Side-chain swaps in a minibinder against a phasin domain-containing protein

The target is a phasin domain-containing protein from Actinomycetes.

Target sequence: MTSTDSTPAGGVDLEAVTQRVRDLSEQVVAQAKKNGLTFLEGYERVLKQMLDLEEQAAKGTGQDWATTLAATHANFVRESSEVFLGAVKNQLKS

Starting binder sequence: SPEEEFAEIYAEQKAQAAALIKAVEEEGGDNPEIVSEVRQFLLAIVSQFISLILEIEKEEKKK

This is the structural model for those sequences.
Amino acid sequence: MTSTDSTPAGGVDLEAVTQRVRDLSEQVVAQAKKNGLTFLEGYERVLKQMLDLEEQAAKGTGQDWATTLAATHANFVRESSEVFLGAVKNQLKS
Amino acid sequence: SPEEEFAEIYAEQKAQAAALIKAVEEEGGDNPEIVSEVRQFLLAIVSQFISLILEIEKEEKKK
């Protein structure tokens, strides 16, 4: 049996992160019932907070592979969101 | 392993995102159903990754 020291180097507050995810998820549901620019501003704010939380939680694991993969994933989501938002905002202007 | 699971899930998400982004580009960003689908998908894939990360921490605390 490999003894694993459970002392976290950067520690993630699991209960705080879980509650944050729950709160953000509830905002998403409320926004899903709206259309127009108002829901986009709520979406952008929630997505930004969730991406920050993803990277922060990954760093808290103390595992380099998790930190790297989470950053790569978050950048992919940011890029995808920019394309999506660009398409939506362009249509709203025309 | 958790690393391999994360990589597999990320690869699947990339394929799904590419298809949804293409749909937005083809049908236009003013289709409320497509806009809602992409928005929900992008938020869901971040939530899924956060959940996987939290499981890593939960397992570490059990040890």

Nothing here is measured in the laboratory; every structure and outcome is a computed prediction.

The first mutant of the binder is A7L+K14V+D30T+R39D. In the starting design, Ala7 has no steady contact, Lys14 lies on the target's Phe76, Asp30 grazes its Gln91, and Arg39 meets its Ala32, Phe39, Tyr43 and Phe84. The variant shows poorer predicted binding, so the starting design remains the template, the best design so far. Leu7 reaches target Leu69 and Val14 keeps Phe76, but Thr30 has no steady partner. Asp39 retains only Tyr43, with a backbone hydrogen bond, and Phe84. A short, charged side chain probably suits this aromatic patch badly.

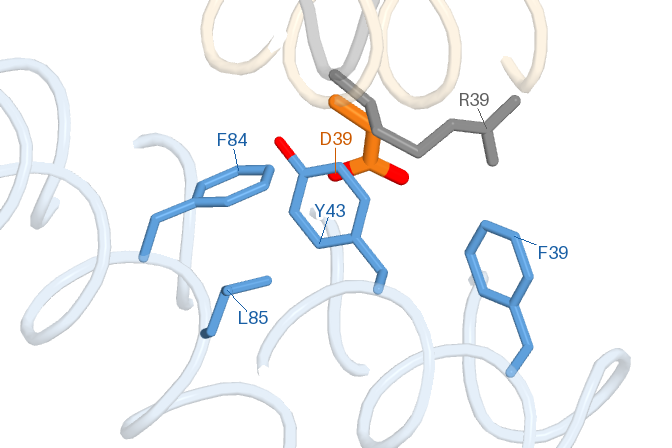
R39D beside target Phe39, Tyr43 and Phe84, with the old side chain gray, the new one orange and target residues blue. In every panel, a dashed line is a polar contact in that particular model; the text counts only contacts that most of the models share.

Y10L+R39M changes the same arginine on the second helix, along with Tyr10, which lies on the first helix against target Thr72, His73 and Phe76. With these swaps, contact with the target should strengthen, and the mutant becomes the template. Leu10 keeps only His73, while Met39 packs against target Phe39, Leu40 and Tyr43 and forms a backbone hydrogen bond with Tyr43. Methionine offers reach without charge, which plausibly suits these nonpolar neighbors, although neither swap is tested alone.

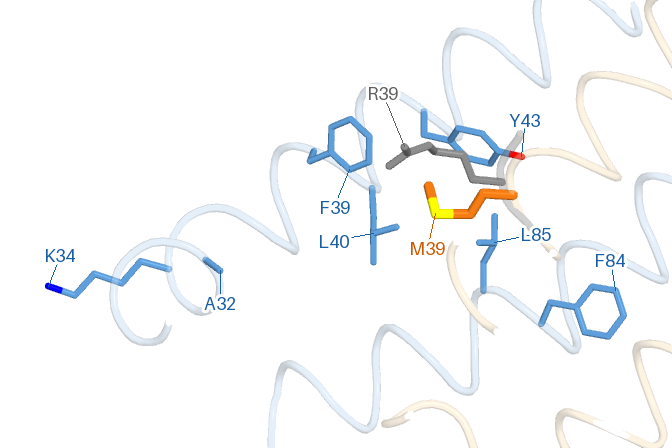
R39M among target Phe39, Leu40, Tyr43 and Phe84.

V38M+I50W enlarges two residues on the second helix: Val38, which touches target Phe84, and Ile50, which touches target Leu53 and Glu54. In our computational screen, the pair is predicted to weaken binding greatly, and it is dropped. Met38 stays on Phe84, and Trp50 adds target Val12 and Leu14 to its partners. The added contacts do not explain the loss, though the large indole ring may be hard to accommodate.

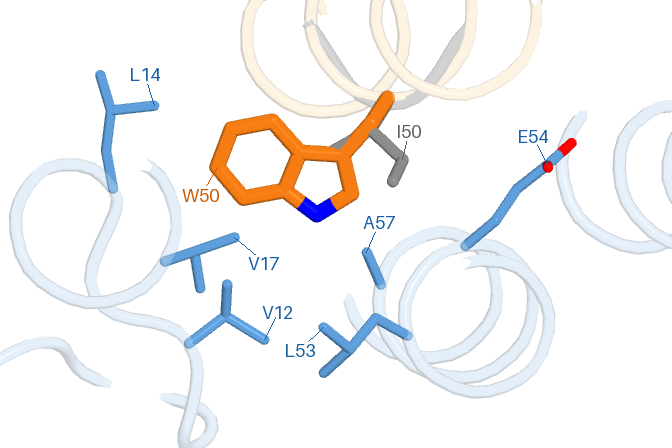
I50W with target Val12, Leu14, Leu53 and Glu54.

P2I+I21Y+F49R+I53G spans both helices. On the target, Pro2 touches Trp65, Ile21 touches Phe84, Phe49 rests on Glu54 and His73, and Ile53 covers Ala57 and Ala58. The mutant is expected to bind far less tightly than the template. Ile2 and Arg49 keep the old partners, and Tyr21 gains a hydrogen bond to target Ser80, but Gly53 only brushes target Ala57 and Thr61. Glycine removes packing and tends to destabilize helices, while arginine puts charge in place of an aromatic ring; either could be responsible.

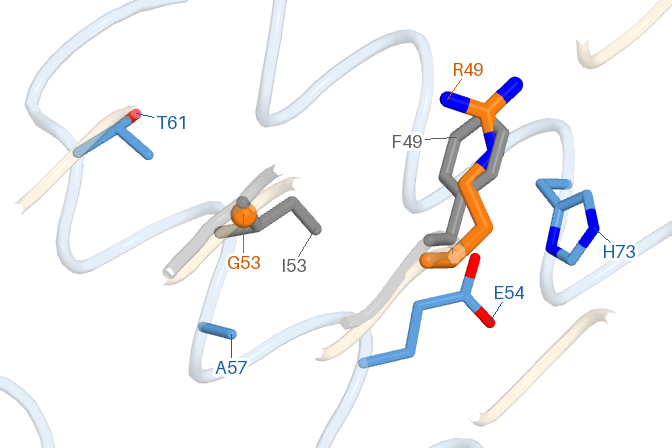
F49R and I53G near target Glu54, Ala57, Thr61 and His73.

I53K+E57Y replaces the same isoleucine and, a helical turn later, Glu57, which lies against target Gly60 and Thr61. Carrying these swaps, the binder is severely impaired in predicted binding, and the template stands. Lys53 extends to target Ala58, Ala66 and Ala70, while Tyr57 adds target Leu14. Alanines offer nothing to balance a lysine's charge, which may account for the decline.

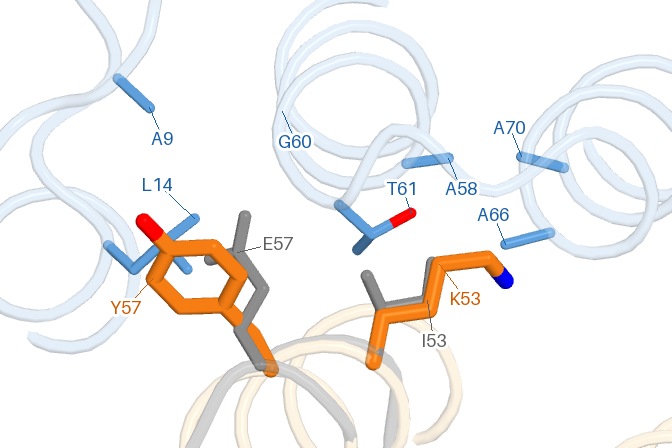
I53K and E57Y with target Leu14, Ala58, Gly60, Thr61, Ala66 and Ala70.

A7R+F49H alters Ala7, in marginal contact with target Leu69, and Phe49, on target Glu54 and His73. The variant shows much poorer modelled binding and is set aside. Arg7 now packs on Leu69, and His49 forms hydrogen bonds with both of the phenylalanine's partners. Those bonds may not repay the cost of removing water from a polar ring, though Arg7 could also contribute.

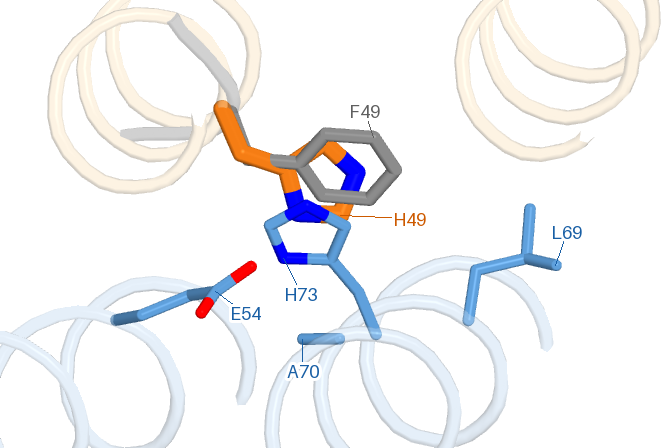
F49H with target Glu54, Leu69, Ala70 and His73.

M39E+V46A+I53K+I56N runs along the second helix. Met39 sits by target Phe39, Leu40 and Tyr43, Val46 by target Met50, Leu51 and Val77, Ile53 by the two alanines, and Ile56 by target Thr61 and Trp65. With these swaps, the modelled association weakens sharply, and the template is kept. No reliable pose emerges, so new contacts cannot be assigned. Shrinking one hydrophobic side chain and making three others charged or polar probably removes too much of the binding face.

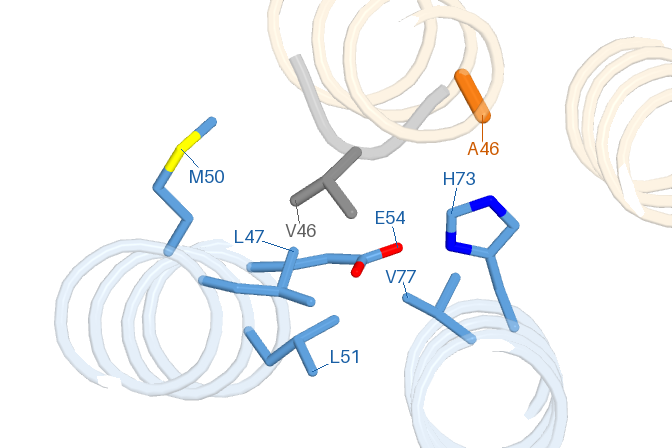
V46A, laid onto the template's pose, with target Leu47, Met50, Leu51 and Val77.

V38Y+L42T replaces Val38, on target Phe84, and Leu42, on target Ser81. The screen predicts essentially unchanged binding, and the swaps are not adopted. Tyr38 keeps Phe84 and hydrogen bonds to target Ser80 and the backbone of Ser80 and Ser81; Thr42 bonds to target Tyr43. Meanwhile, Met39 loses its bond to Tyr43, and Ile45 leaves target Val77. Gains and losses may cancel, and this region appears to tolerate hydroxyl groups.

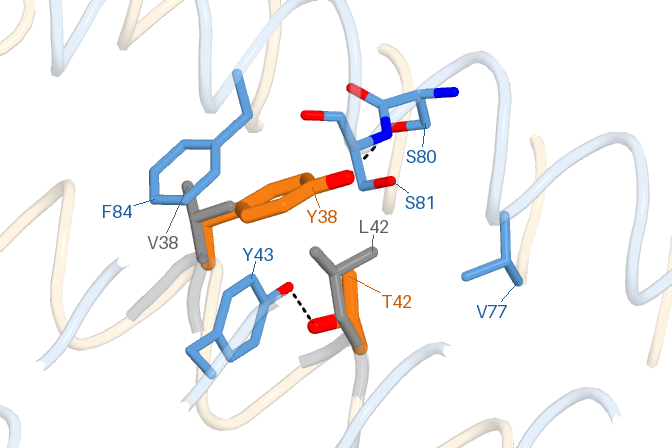
V38Y and L42T with target Tyr43, Ser80, Ser81 and Phe84.

F6L+Q13Y lies on the first helix, where Phe6 packs against target Trp65 and Gln13 hydrogen bonds to target His73. The mutant is expected to bind much more weakly than the template and is discarded. Leu6 holds Trp65 and adds target Leu69, but Tyr13 makes only glancing contact with target His73 and Phe76. Since position 6 keeps its packing, the lost hydrogen bond is the likelier cause.

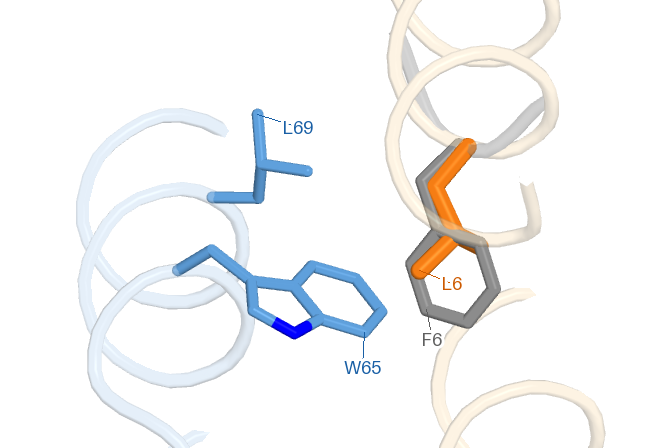
F6L with target Trp65 and Leu69.

L43K+F49H changes Leu43, which touches target Tyr43, and again Phe49, on target Glu54 and His73. Carrying this pair, the binder is greatly impaired in predicted binding, and the template stays. The complex cannot be placed with confidence. Both mutants containing His49 fare badly, which casts suspicion on it, but a lysine facing a largely hydrophobic surface may also be costly.

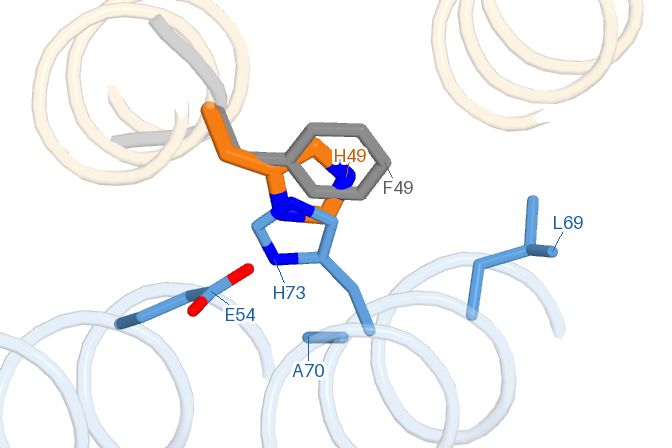
F49H, laid onto the template's pose, with target Glu54, Leu69, Ala70 and His73.

G29A+L43M alters Gly29, which skims target Gln91 from the loop between the binder's helices, and Leu43, on target Tyr43. The variant shows better predicted binding and becomes the template. Ala29 packs against target Ala87 and Val88, and Met43 spreads across target Tyr43, Val46, Leu47 and Met50. Both add nonpolar contact, and methionine's flexible, unbranched chain may fit this patch better than leucine does. Their separate shares are unknown.

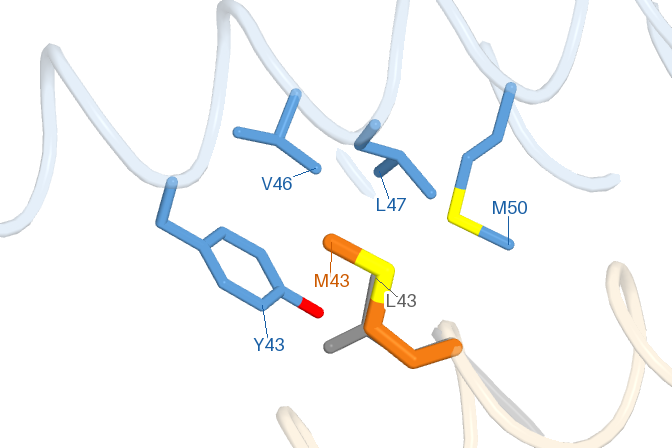
L43M with target Tyr43, Val46, Leu47 and Met50.

V35I+M43Q replaces that methionine, with its partners from target Tyr43 to Met50, and Val35, which lies on target Phe84 and Val88. When these swaps are applied, contact with the target should weaken, so the template is retained. Ile35 keeps the valine's partners, whereas Gln43 holds only Met50. Glutamine resembles methionine in length, suggesting that nonpolar character matters here as well as reach.

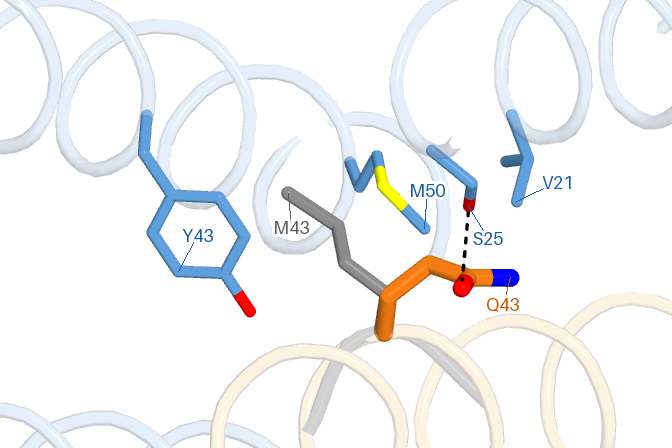
M43Q with target Val21, Ser25, Tyr43 and Met50.

D30K+E60V removes two acidic residues: Asp30 in the loop, now resting on target Gln91, and Glu60 near the binder's C-terminus, hydrogen bonded to target Gln63. The screen predicts weaker binding, and neither swap is kept. Lys30 scarcely reaches Gln91, neighboring Ala29 loses target Ala87, and Val60 touches Gln63 without the bond. These peripheral polar contacts may help secure the edges of the interface.

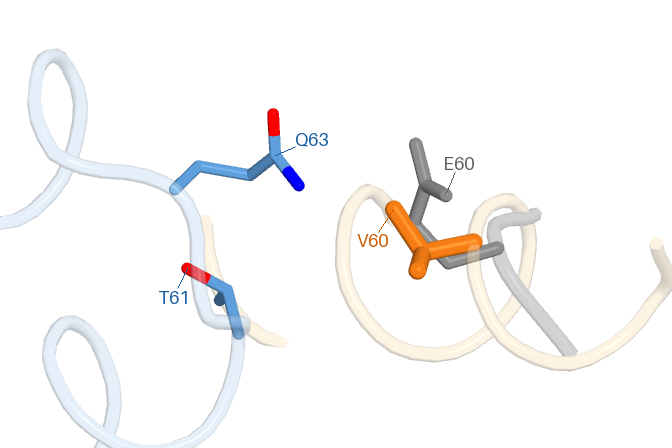
E60V with target Thr61 and Gln63.

S47T+I50N changes Ser47, in faint contact with target Met50, and Ile50, against target Leu53 and Glu54. The mutant is expected to bind less tightly than the template, which remains in place. Thr47 is as marginal as the serine, while Asn50 loses Leu53 and only grazes Glu54. Together with the tryptophan mutant, this suggests that position 50 prefers a medium-sized hydrophobic residue.

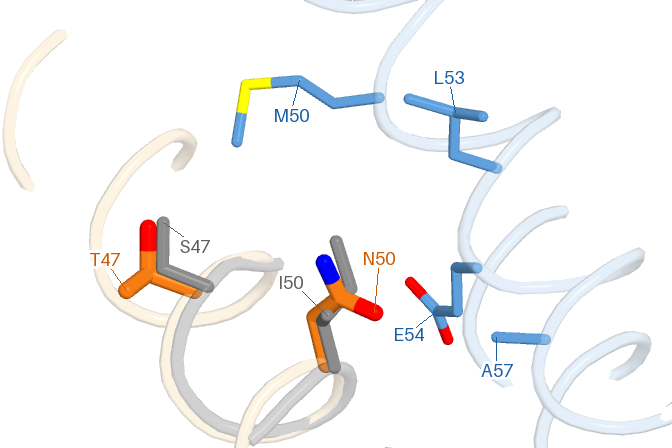
I50N and S47T with target Met50, Leu53, Glu54 and Ala57.

E3R+M43G reverses the charge of Glu3, beside target Trp65, and removes the side chain of Met43 from target Tyr43, Val46, Leu47 and Met50. Carrying both, the binder is impaired in predicted binding, and the mutant is dropped. Arg3 stays on Trp65, but Gly43 has only slight contact with Tyr43 and Met50, and Met39 loses a contact with target Phe84. Emptying the hydrophobic patch is the probable cause.

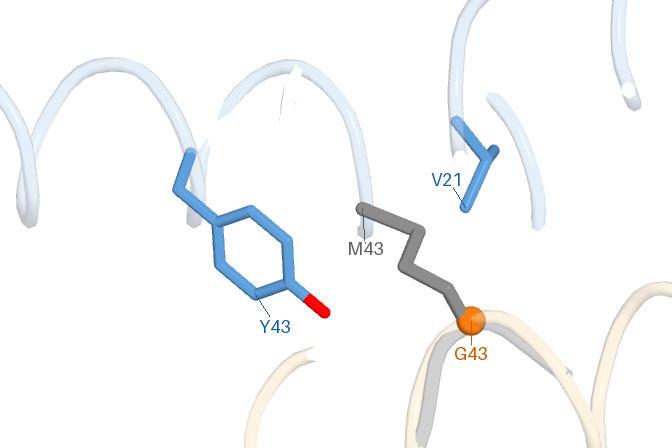
M43G with target Val21 and Tyr43.

E3R+F6M+V38T+I45A changes Glu3 and Phe6, both on target Trp65, Val38, on target Phe84, and Ile45, which meets target Val77 in the starting design. The variant shows better predicted binding and becomes the template. Arg3, Met6 and Thr38 keep their predecessors' partners, while Ala45 just brushes target His73. Leu10 and Gln13 gain target Phe76, and Pro2 leaves Trp65. The smaller residue at 45 may let the first helix settle closer, or arginine may interact favorably with the tryptophan ring, but no swap can be singled out.

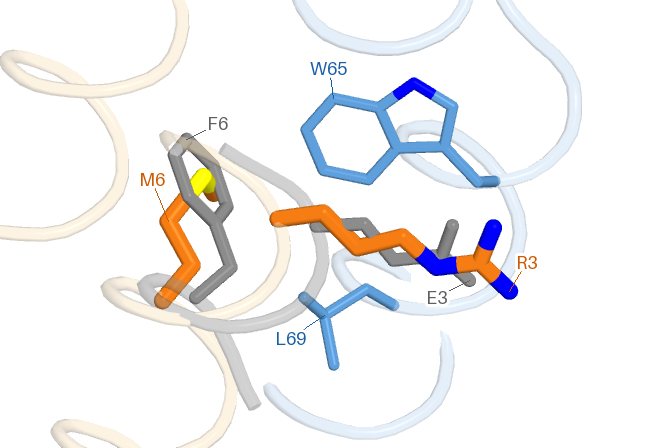
E3R and F6M with target Trp65 and Leu69.

This mutant is the best design overall, combining Y10L+R39M, G29A+L43M and E3R+F6M+V38T+I45A. It is predicted to bind far better than the starting design, with a confidently modelled interface.

Final binder sequence: SPREEMAEILAEQKAQAAALIKAVEEEGADNPEIVSETMQFLMAAVSQFISLILEIEKEEKKK

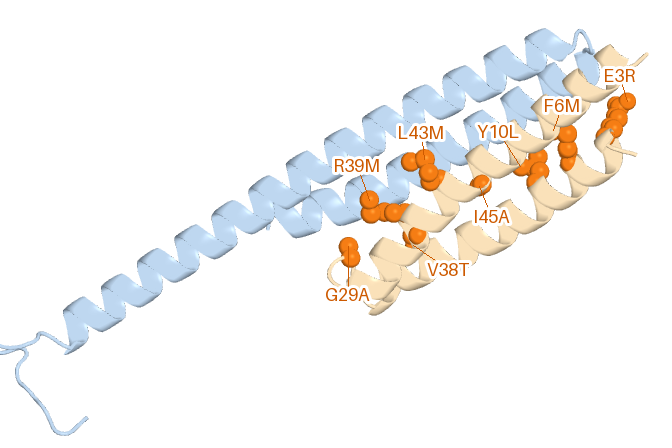
The final complex, with the target pale blue, the binder pale orange and side chains that differ from the start as orange spheres.

Although every swap is judged in combination with others, the predictions favor a continuous hydrophobic face on the binder's second helix. Methionine suits positions 39 and 43, against the target surface from Phe39 to Met50. Val46, Ile50, Ile53 and Ile56 continue this face toward target Trp65, and Phe49 supplies a nonpolar ring between target Glu54 and His73. The first helix covers target Trp65 with Arg3 and Met6, and target Phe76 with Leu10, Gln13, Lys14 and Ala17. In the loop, a small alanine at 29 fits against target Ala87 and Val88.

The polar contacts that appear worth keeping join the binder's Gln13, Asp30 and Glu60 to target His73, Gln91 and Gln63, respectively. Position 38 tolerates hydroxyl-bearing residues, and position 45 can be small. The predictions argue against polar residues or glycine at 43, acids at 39, histidine or arginine at 49, tryptophan or asparagine at 50, and lysine or glycine at 53. They favor well-fitted nonpolar packing over extra bulk or new hydrogen bonds gained at its expense.